User: The target is a putative nickel-responsive regulator from the TACK group, possibly a single domain of it: MPGVIRFGVSLPSDVAREFDEVISKVGYKNRSKAILDAVKSFLADLKWTMGGSERVVGSLSFLYDHGVKGLEDYLTDIEHGFRSIITAVLHIHVTDRICHKIIAVEGPAEEIKKLALKIASKKGVEQLKVNVATI

The starting minibinder is: NELDGLTRRERRFVLGARAFREYVRERVGDRFTIRVRILYEMVEGRLEPYAHDEAFDARGREIATLNVY

Predicted structure:
Amino acid sequence: MPGVIRFGVSLPSDVAREFDEVISKVGYKNRSKAILDAVKSFLADLKWTMGGSERVVGSLSFLYDHGVKGLEDYLTDIEHGFRSIITAVLHIHVTDRICHKIIAVEGPAEEIKKLALKIASKKGVEQLKVNVATI
Amino acid sequence: NELDGLTRRERRFVLGARAFREYVRERVGDRFTIRVRILYEMVEGRLEPYAHDEAFDARGREIATLNVY
């Protein structure tokens, strides 16, 4: 028999009702699957917050204005400096000025956090999203 | 098949280029040009290869690039 643990939880009724309504709308078959996915996501977030040396895999996604002087050179330099955790880089011209960059990463959570902060803090970079999971 | 005998790195380069081509086709239809180059970069004291894929639309404008390491 697969290893499962059964336990009960109590939630405010309005939260529980909203949960059931939303997961039904998005196509979950049952509560257990939705709760498992939610718990896995929560654990990944906690590990990311706590992590230093834990290995993670995922991506950084952001938009930038390639018309900002020096920005593309800065991003190139940062990517070279973090090459050991970068597995791929996709660069897309969305408009004449806006580029979308997606950086696939794998490595210590601490290093990925450093990369994300260096990118997010630079003028001309917008909407940085970090999506990682512990492996 | 075409992937037999390739190293893991070589497989990543080939699969990356295929995925990139399909992405570009979806964005601009069938009229585009892809340039694939293997370039080298110093990483932690070693010279390491990577694939640099560039896509151009029918008017010669760059649409996207993909680096695979």
């Amino acid at each position: 028999m697969p290893g499962v643990i059964r336990f009960g939880v109590s939630l405010p009724s309005d939260v529980a009702r909203e949960f059931d309504e939303v997961i039904s709308k998005v196509g979950y078959k049952n509560r257990s699957k939705a709760i498992l996915d939610a718990v896995k996501s929560f654990l990944a977030d906690l590990k990311w917050t706590m992590g230093g040396s834990e290995r993670v895999v995922g991506s950084l996604s952001f938009l930038y204005d390639h018309g900002v002087k020096g920005l593309e050179d800065y991003l190139t330099d940062i990517e070279h400096g973090f090459r050991s955790i970068i597995t791929a880089v996709l660069h897309i011209h969305v408009t004449d000025r806006i580029c979308h960059k997606i950086i696939a990463v794998e490595g210590p959570a601490e290093e990925i956090k450093k990369l994300a902060l260096k990118i997010a803090s630079k003028k001309g970079v917008e909407q940085l999203k970090v999506n990682v999971a512990t492996i | 098949n075409e992937l037999d005998g390739l190293t893991r790195r070589e497989r990543r380069f080939v699969l990356g280029a295929r995925a990139f081509r399909e992405y570009v086709r979806e964005r601009v239809g069938d009229r585009f040009t892809i340039r694939v180059r293997i370039l080298y970069e110093m990483v932690e004291g070693r010279l390491e290869p990577y694939a640099h894929d560039e896509a151009f639309d029918a008017r010669g404008r760059e649409i996207a690039t993909l680096n695979v390491y």

Where do they meet?

Model: The binder's third strand pairs with a target strand, with backbone hydrogen bonds along the target's T87, V89, H91 and H93. The binder's first helix covers target L90 and I92, and its first strand reaches R83 on a target helix. All structures and effects here come from a computed assessment of the interface, not from measurement.

User: The first trial changes the binder's Y to F at position 23. What happens?

Model: Y23, in the first helix, rests against target I92. The change is computed to be favorable and becomes part of the working design. F23 still lies against I92, so the contacts alone don't explain the gain. A ring without its hydroxyl may be better suited to this nonpolar neighbor.

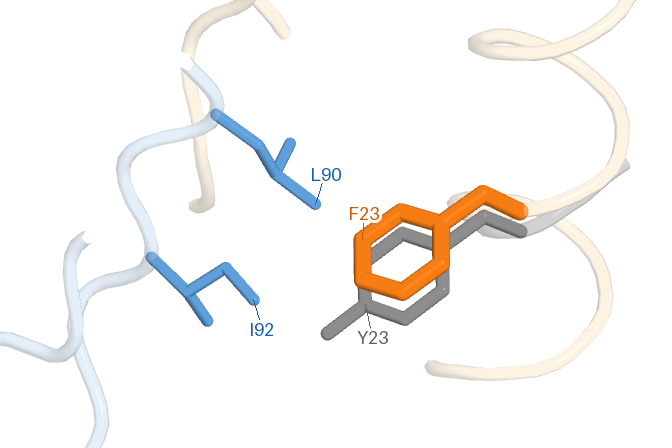
Y to F at position 23 is shown with target L90 and I92, with the old side chain gray, the new one orange and target residues blue. Here and below, any dashes link polar atoms that lie close in one sampled model; the text follows the consensus of the predictions, so the two can differ.

User: What about M to H at position 42?

Model: M42 sits in the first strand and has no lasting contact with the target. The prediction is about level with the working design, so M42 stays. Histidine finds no steady partner either, which probably explains why the swap matters so little.

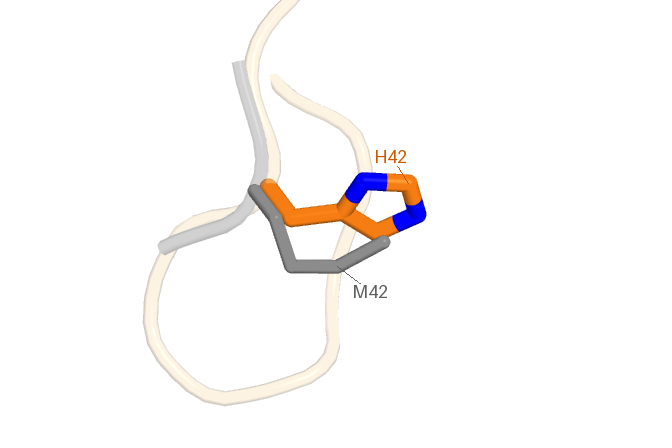
M to H at position 42 is shown, with no target residue near enough to draw.

User: And E to G at position 44?

Model: E44 is a loop residue that only grazes target S84. The computed result is essentially unchanged, and E44 is kept. Glycine makes no persistent contact, suggesting that the glutamate's charge and light touch contribute little.

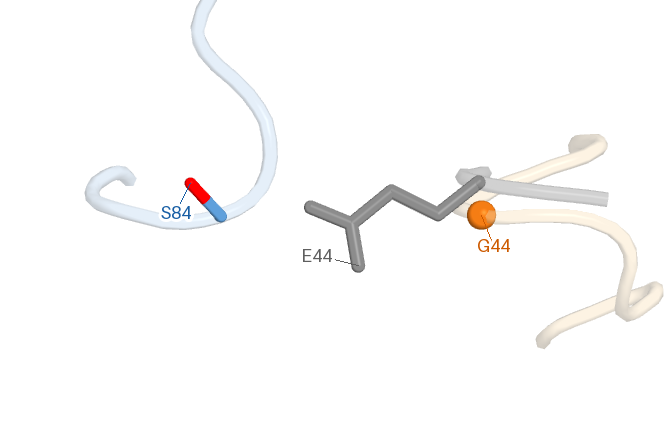
E to G at position 44 is shown with target S84.

User: How does A to H at position 64 fare?

Model: A64, in the third strand, sits against target I92. Histidine comes out behind in the prediction and is dropped. It still meets I92, but binder E62 loses both its hydrogen bond and its packing with target H93. The larger side chain may fit poorly here and disturb that end of the paired strands.

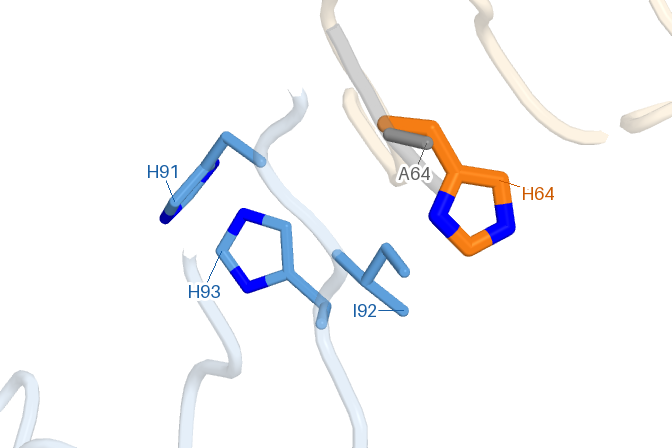
A to H at position 64 is shown with target H91, I92 and H93.

User: What does T to D at position 65 do?

Model: T65, also in the third strand, shares a backbone hydrogen bond with target H91. The change is computed to be roughly neutral, so T65 remains. Aspartate keeps the backbone bond and adds packing and a further hydrogen bond to H91, while binder E62 loses its hydrogen bond to target H93. The gains and the loss may offset each other.

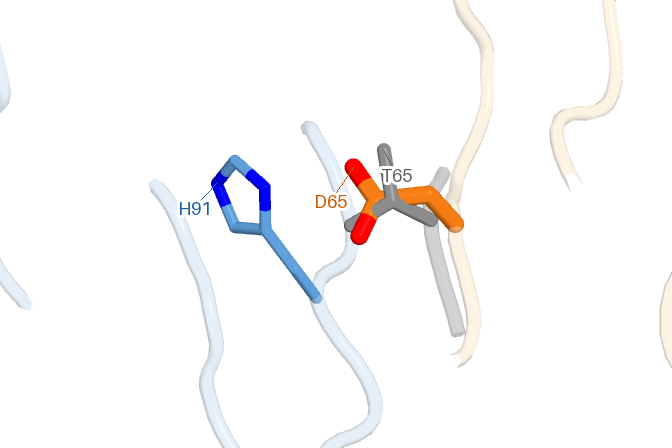
T to D at position 65 is shown with target H91.

User: What about M to N at position 42?

Model: M42 has no regular partner on the target. Asparagine comes out about even in the prediction and is not adopted. It just brushes target H80, apparently too lightly to matter.

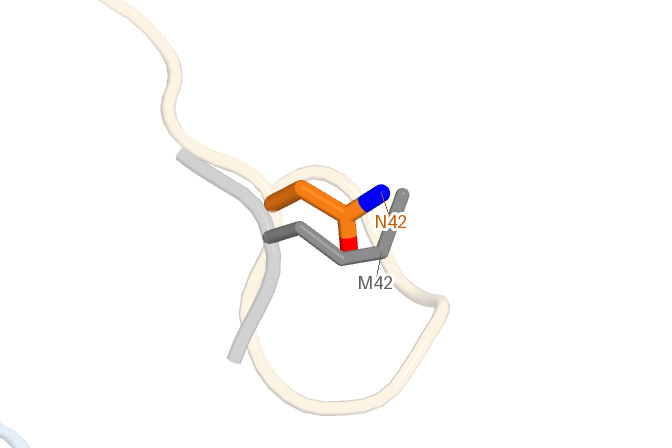
M to N at position 42 is shown without any target residue in drawing range.

User: And V to Y at position 43?

Model: V43, in the first strand, leans on target R83. The prediction hardly moves, and the working design keeps valine. Tyrosine reaches both R83 and S84 of the target, but binder E41 stops packing against R83, and binder Y69 loses touch with target A88. The larger ring seems to trade one set of contacts for another.

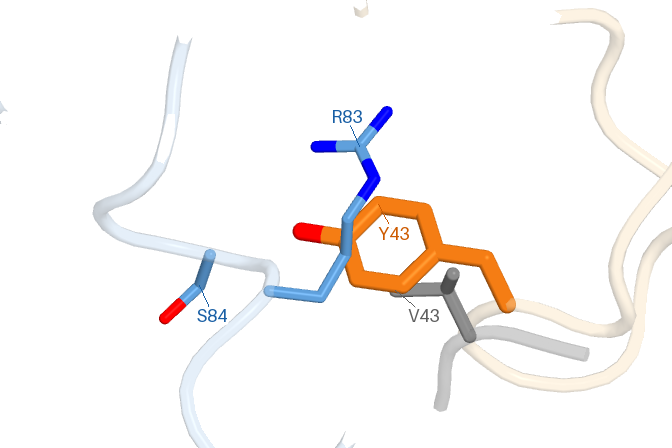
V to Y at position 43 is shown with target R83 and S84.

User: What happens with T to A at position 65?

Model: T65 pairs through its backbone with target H91. This change is computed to be unfavorable, so threonine stays. Alanine keeps the backbone bond, while binder E62 loses its hydrogen bond to target H93. That loss also occurs with aspartate at no net cost, but alanine adds nothing in return. It also tends to favor strands less than threonine does.

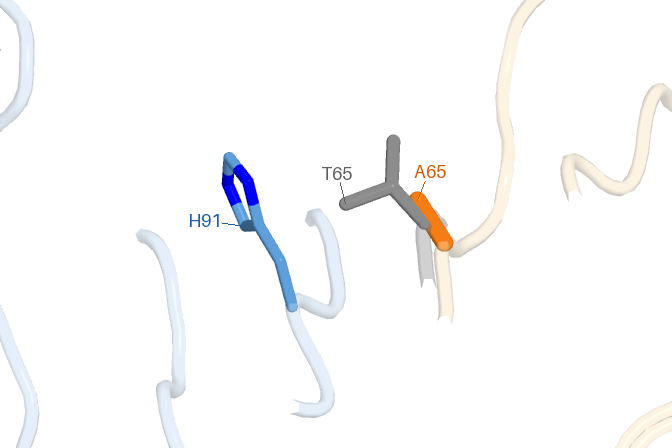
T to A at position 65 is shown with target H91.

User: How about E to Y at position 62?

Model: E62, in the loop before the third strand, lies against target H93 and hydrogen bonds to it. Tyrosine is about level in the prediction, and E62 is retained. The ring contacts both H91 and H93 of the target and hydrogen bonds to H91, plausibly an even exchange for what glutamate offers.

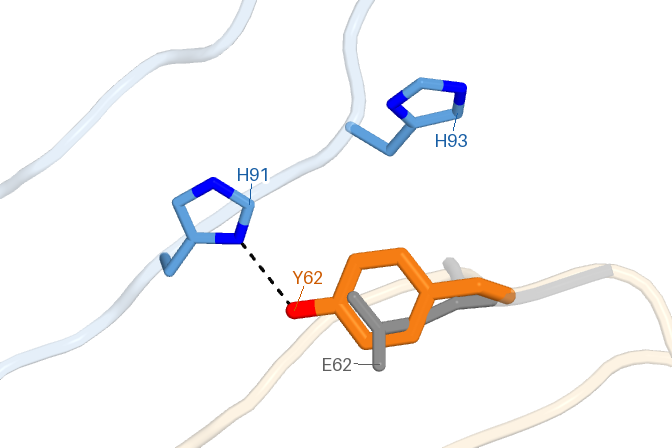
E to Y at position 62 is shown with target H91 and H93.

User: What does E to K at position 41 do?

Model: In the working design, E41 of the first strand touches target H80 and R83, with a hydrogen bond to the former and a salt bridge to the latter. Lysine comes out behind in the prediction and is set aside. Only its packing against H80 survives. The likely cost is the loss of those polar interactions, along with a positive charge placed near an arginine.

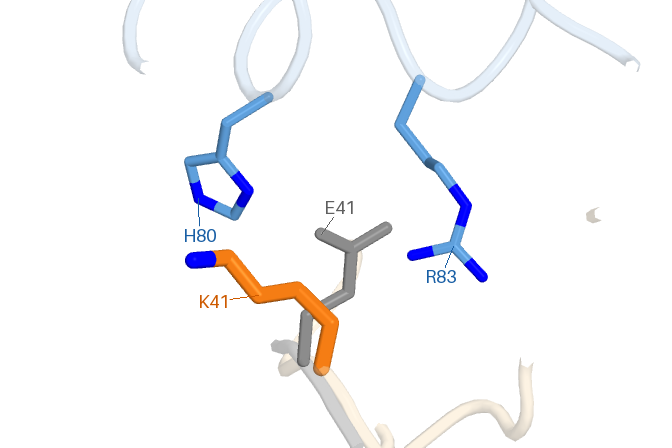
E to K at position 41 is shown with target H80 and R83.

User: And T to M at position 65?

Model: T65 contributes its backbone hydrogen bond to target H91. The prediction puts methionine behind, so it is not carried forward. It keeps that bond and adds packing against H91, while binder E62 again loses its hydrogen bond to target H93. Taken with alanine and aspartate, this suggests that the position prefers a short polar side chain, and that packing alone is not enough.

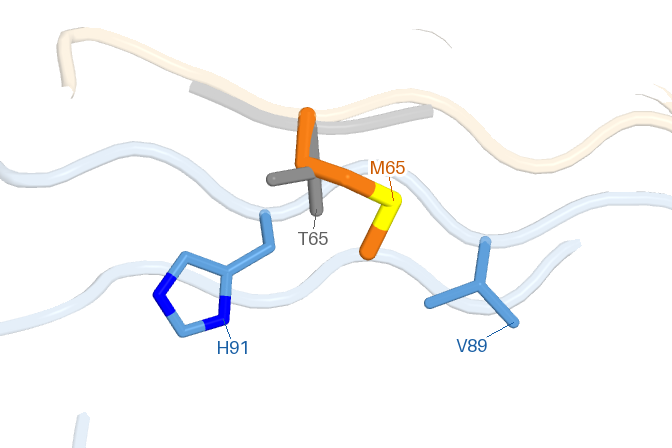
T to M at position 65 is shown with target V89 and H91.

User: What about E to H at position 41?

Model: E41 holds target R83 by a salt bridge and H80 by a hydrogen bond. Histidine is computed to be unfavorable, and glutamate stays. H41 touches R83 and hydrogen bonds to it, but the salt bridge and the H80 contacts are gone. Since lysine also falls short, the negative charge probably matters here.

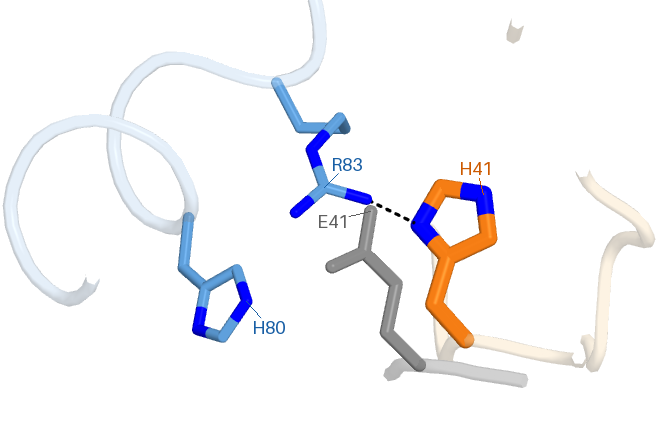
E to H at position 41 is shown with target H80 and R83.

User: How does A to L at position 64 fare?

Model: The methyl group of A64 meets target I92. Leucine comes out behind in the prediction, leaving alanine in place. It also contacts I92, but binder E62 no longer rests against target H93. Polar histidine and nonpolar leucine both disturb that neighbor, which points to size as the likely problem.

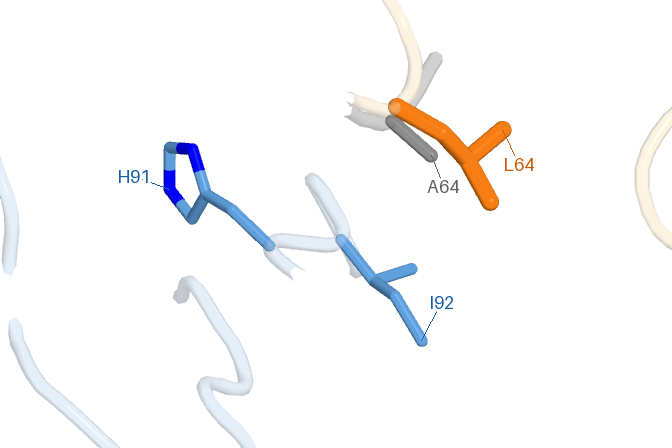
A to L at position 64 is shown with target H91 and I92.

User: And E to F at position 62?

Model: E62 touches target H93 and hydrogen bonds to it. The computed outcome is much the same with phenylalanine, so the working design is unaltered. The ring lies against target H91 and H93 with no hydrogen bond. Broader contact with the histidines may make up for the missing bond.

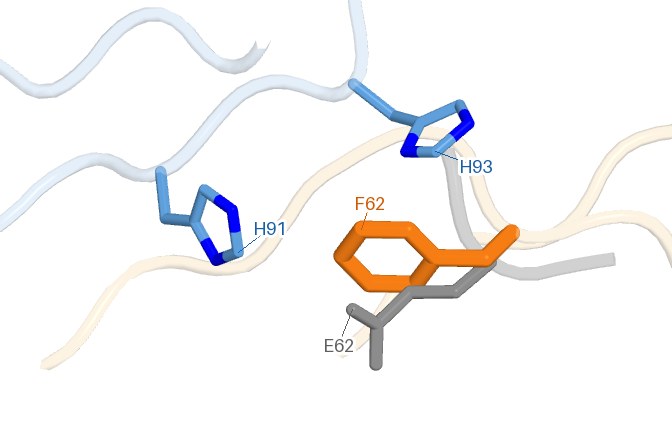
E to F at position 62 is shown with target H91 and H93.

User: What happens with L to E at position 15?

Model: L15 is in the first helix and makes no sustained contact with the target. Glutamate comes out ahead in the prediction and joins F23 in the working design. E15 has no steady target partner either, so the contacts don't explain the result. One possibility is that a negative charge suits this arginine-rich part of the binder and helps support its fold.

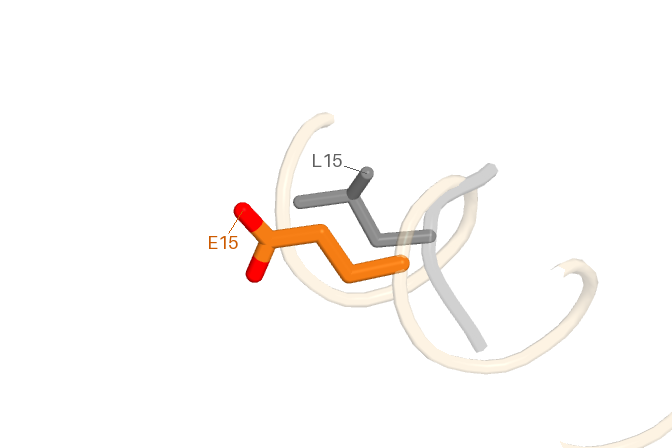
L to E at position 15 is shown, with no target residue close enough to appear.

User: How about E to Q at position 62?

Model: E62 still has its packing and hydrogen bond with target H93. Glutamine makes no clear difference to the prediction and is not taken up. It keeps the hydrogen bond but loses the packing. With tyrosine and phenylalanine also tolerated, a negative charge appears unnecessary at this position.

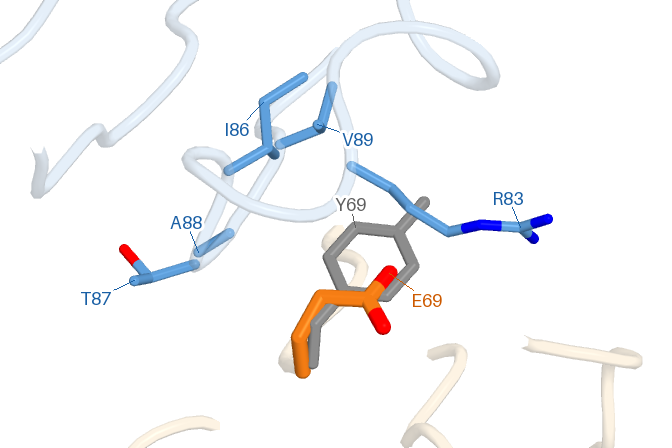
Y to E at position 69 is shown with target R83, I86, T87, A88 and V89.

User: That concerns position 62, but what of Y to E at position 69, which precedes the glutamine trial and starts from the same working design?

Model: Y69, at the binder's C-terminus, nestles against target R83, I86, T87 and A88, and shares a backbone hydrogen bond with T87. The change is computed to be strongly unfavorable, and tyrosine stays. Glutamate keeps the backbone bond but touches only T87. The aromatic ring probably fills a space between the target's helix and strand that a flexible, charged side chain cannot cover. The later swap at position 62 is thus made with Y69 intact.

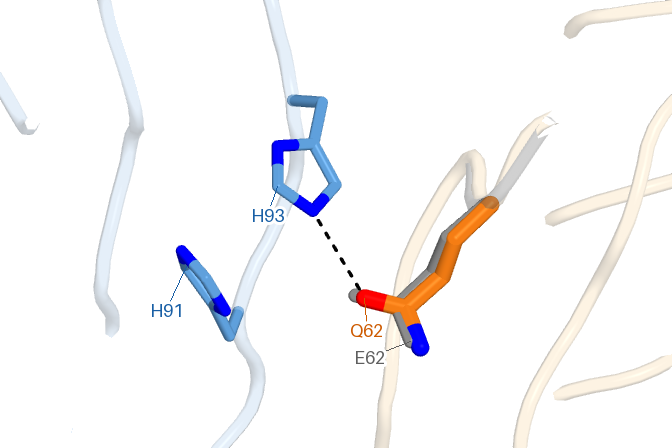
E to Q at position 62 is shown with target H91 and H93.

User: What does M to P at position 42 do?

Model: In the current working design, M42 only skims target H80. Proline comes out about even in the prediction, so methionine remains. P42 makes a hydrogen bond to H80 through its backbone, with no evident benefit. As histidine and asparagine are also neutral, this side chain seems to matter little to the interface.

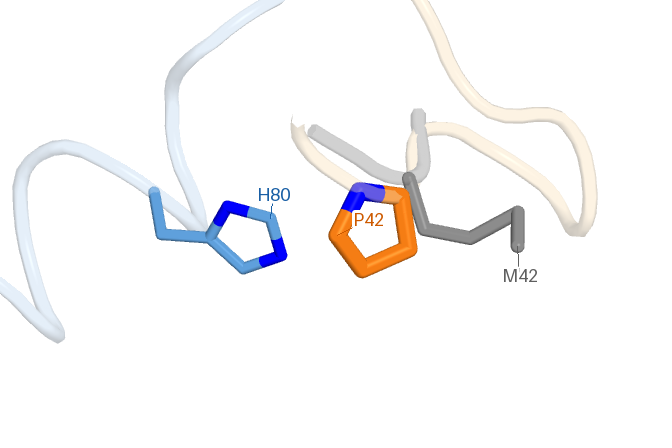
M to P at position 42 is shown with target H80.

User: And V to W at position 68?

Model: V68, in the third strand, makes glancing contact with target T87 and A88. Tryptophan is computed to be unfavorable and is discarded. It settles against A88, so the contacts give no clear cause. Valine favors strands, and a bulky ring may be harder to accommodate next to binder Y69.

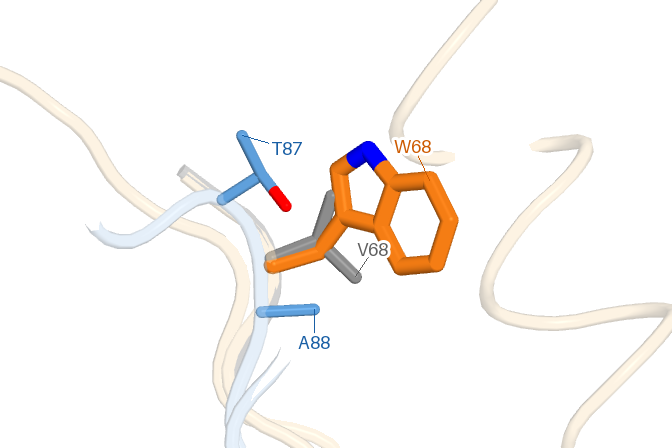
V to W at position 68 is shown with target T87 and A88.

User: Which design is best overall?

Model: It is the working design carrying Y to F at position 23 and L to E at position 15. It comes out far ahead of the start in the prediction, and its interface is modelled with confidence. Its sequence is: NELDGLTRRERRFVEGARAFREFVRERVGDRFTIRVRILYEMVEGRLEPYAHDEAFDARGREIATLNVY

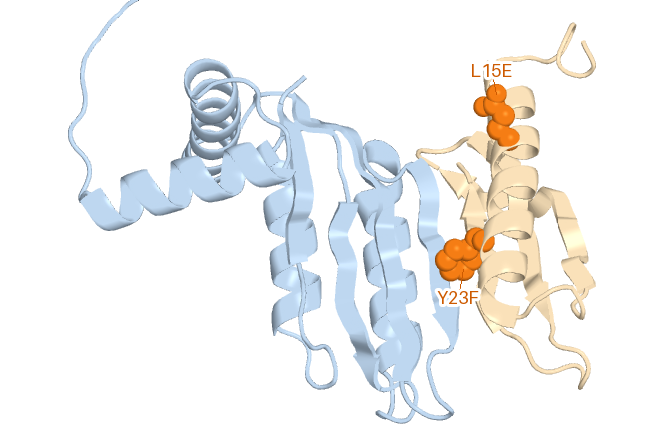
The whole final complex is shown with the target pale blue, the binder pale orange and the side chains that differ from the start as orange spheres.

User: What does this target want from a binder?

Model: The predictions favor a paired strand, in which binder I63, T65, N67 and Y69 make backbone hydrogen bonds to target H93, H91, V89 and T87. Beside it, binder F20, F23, A64 and L66 cover target L90 and I92, although F20 and L66 are not varied in these trials.

Among the binder's side chains, they favor tyrosine at 69 for its broad contact, glutamate at 41 to meet target R83 and H80, and phenylalanine over tyrosine at 23. Position 64 does best with small alanine, and 65 with short, polar threonine or aspartate. Glutamate at 15 helps without steady target contact. Positions 42, 43, 44 and 62 tolerate the replacements tried but gain nothing from them.

The predictions most strongly disfavor trading the ring at 69 for glutamate. They also disfavor removing the negative charge at 41, adding bulk at 64 or 68, and placing alanine or methionine at 65.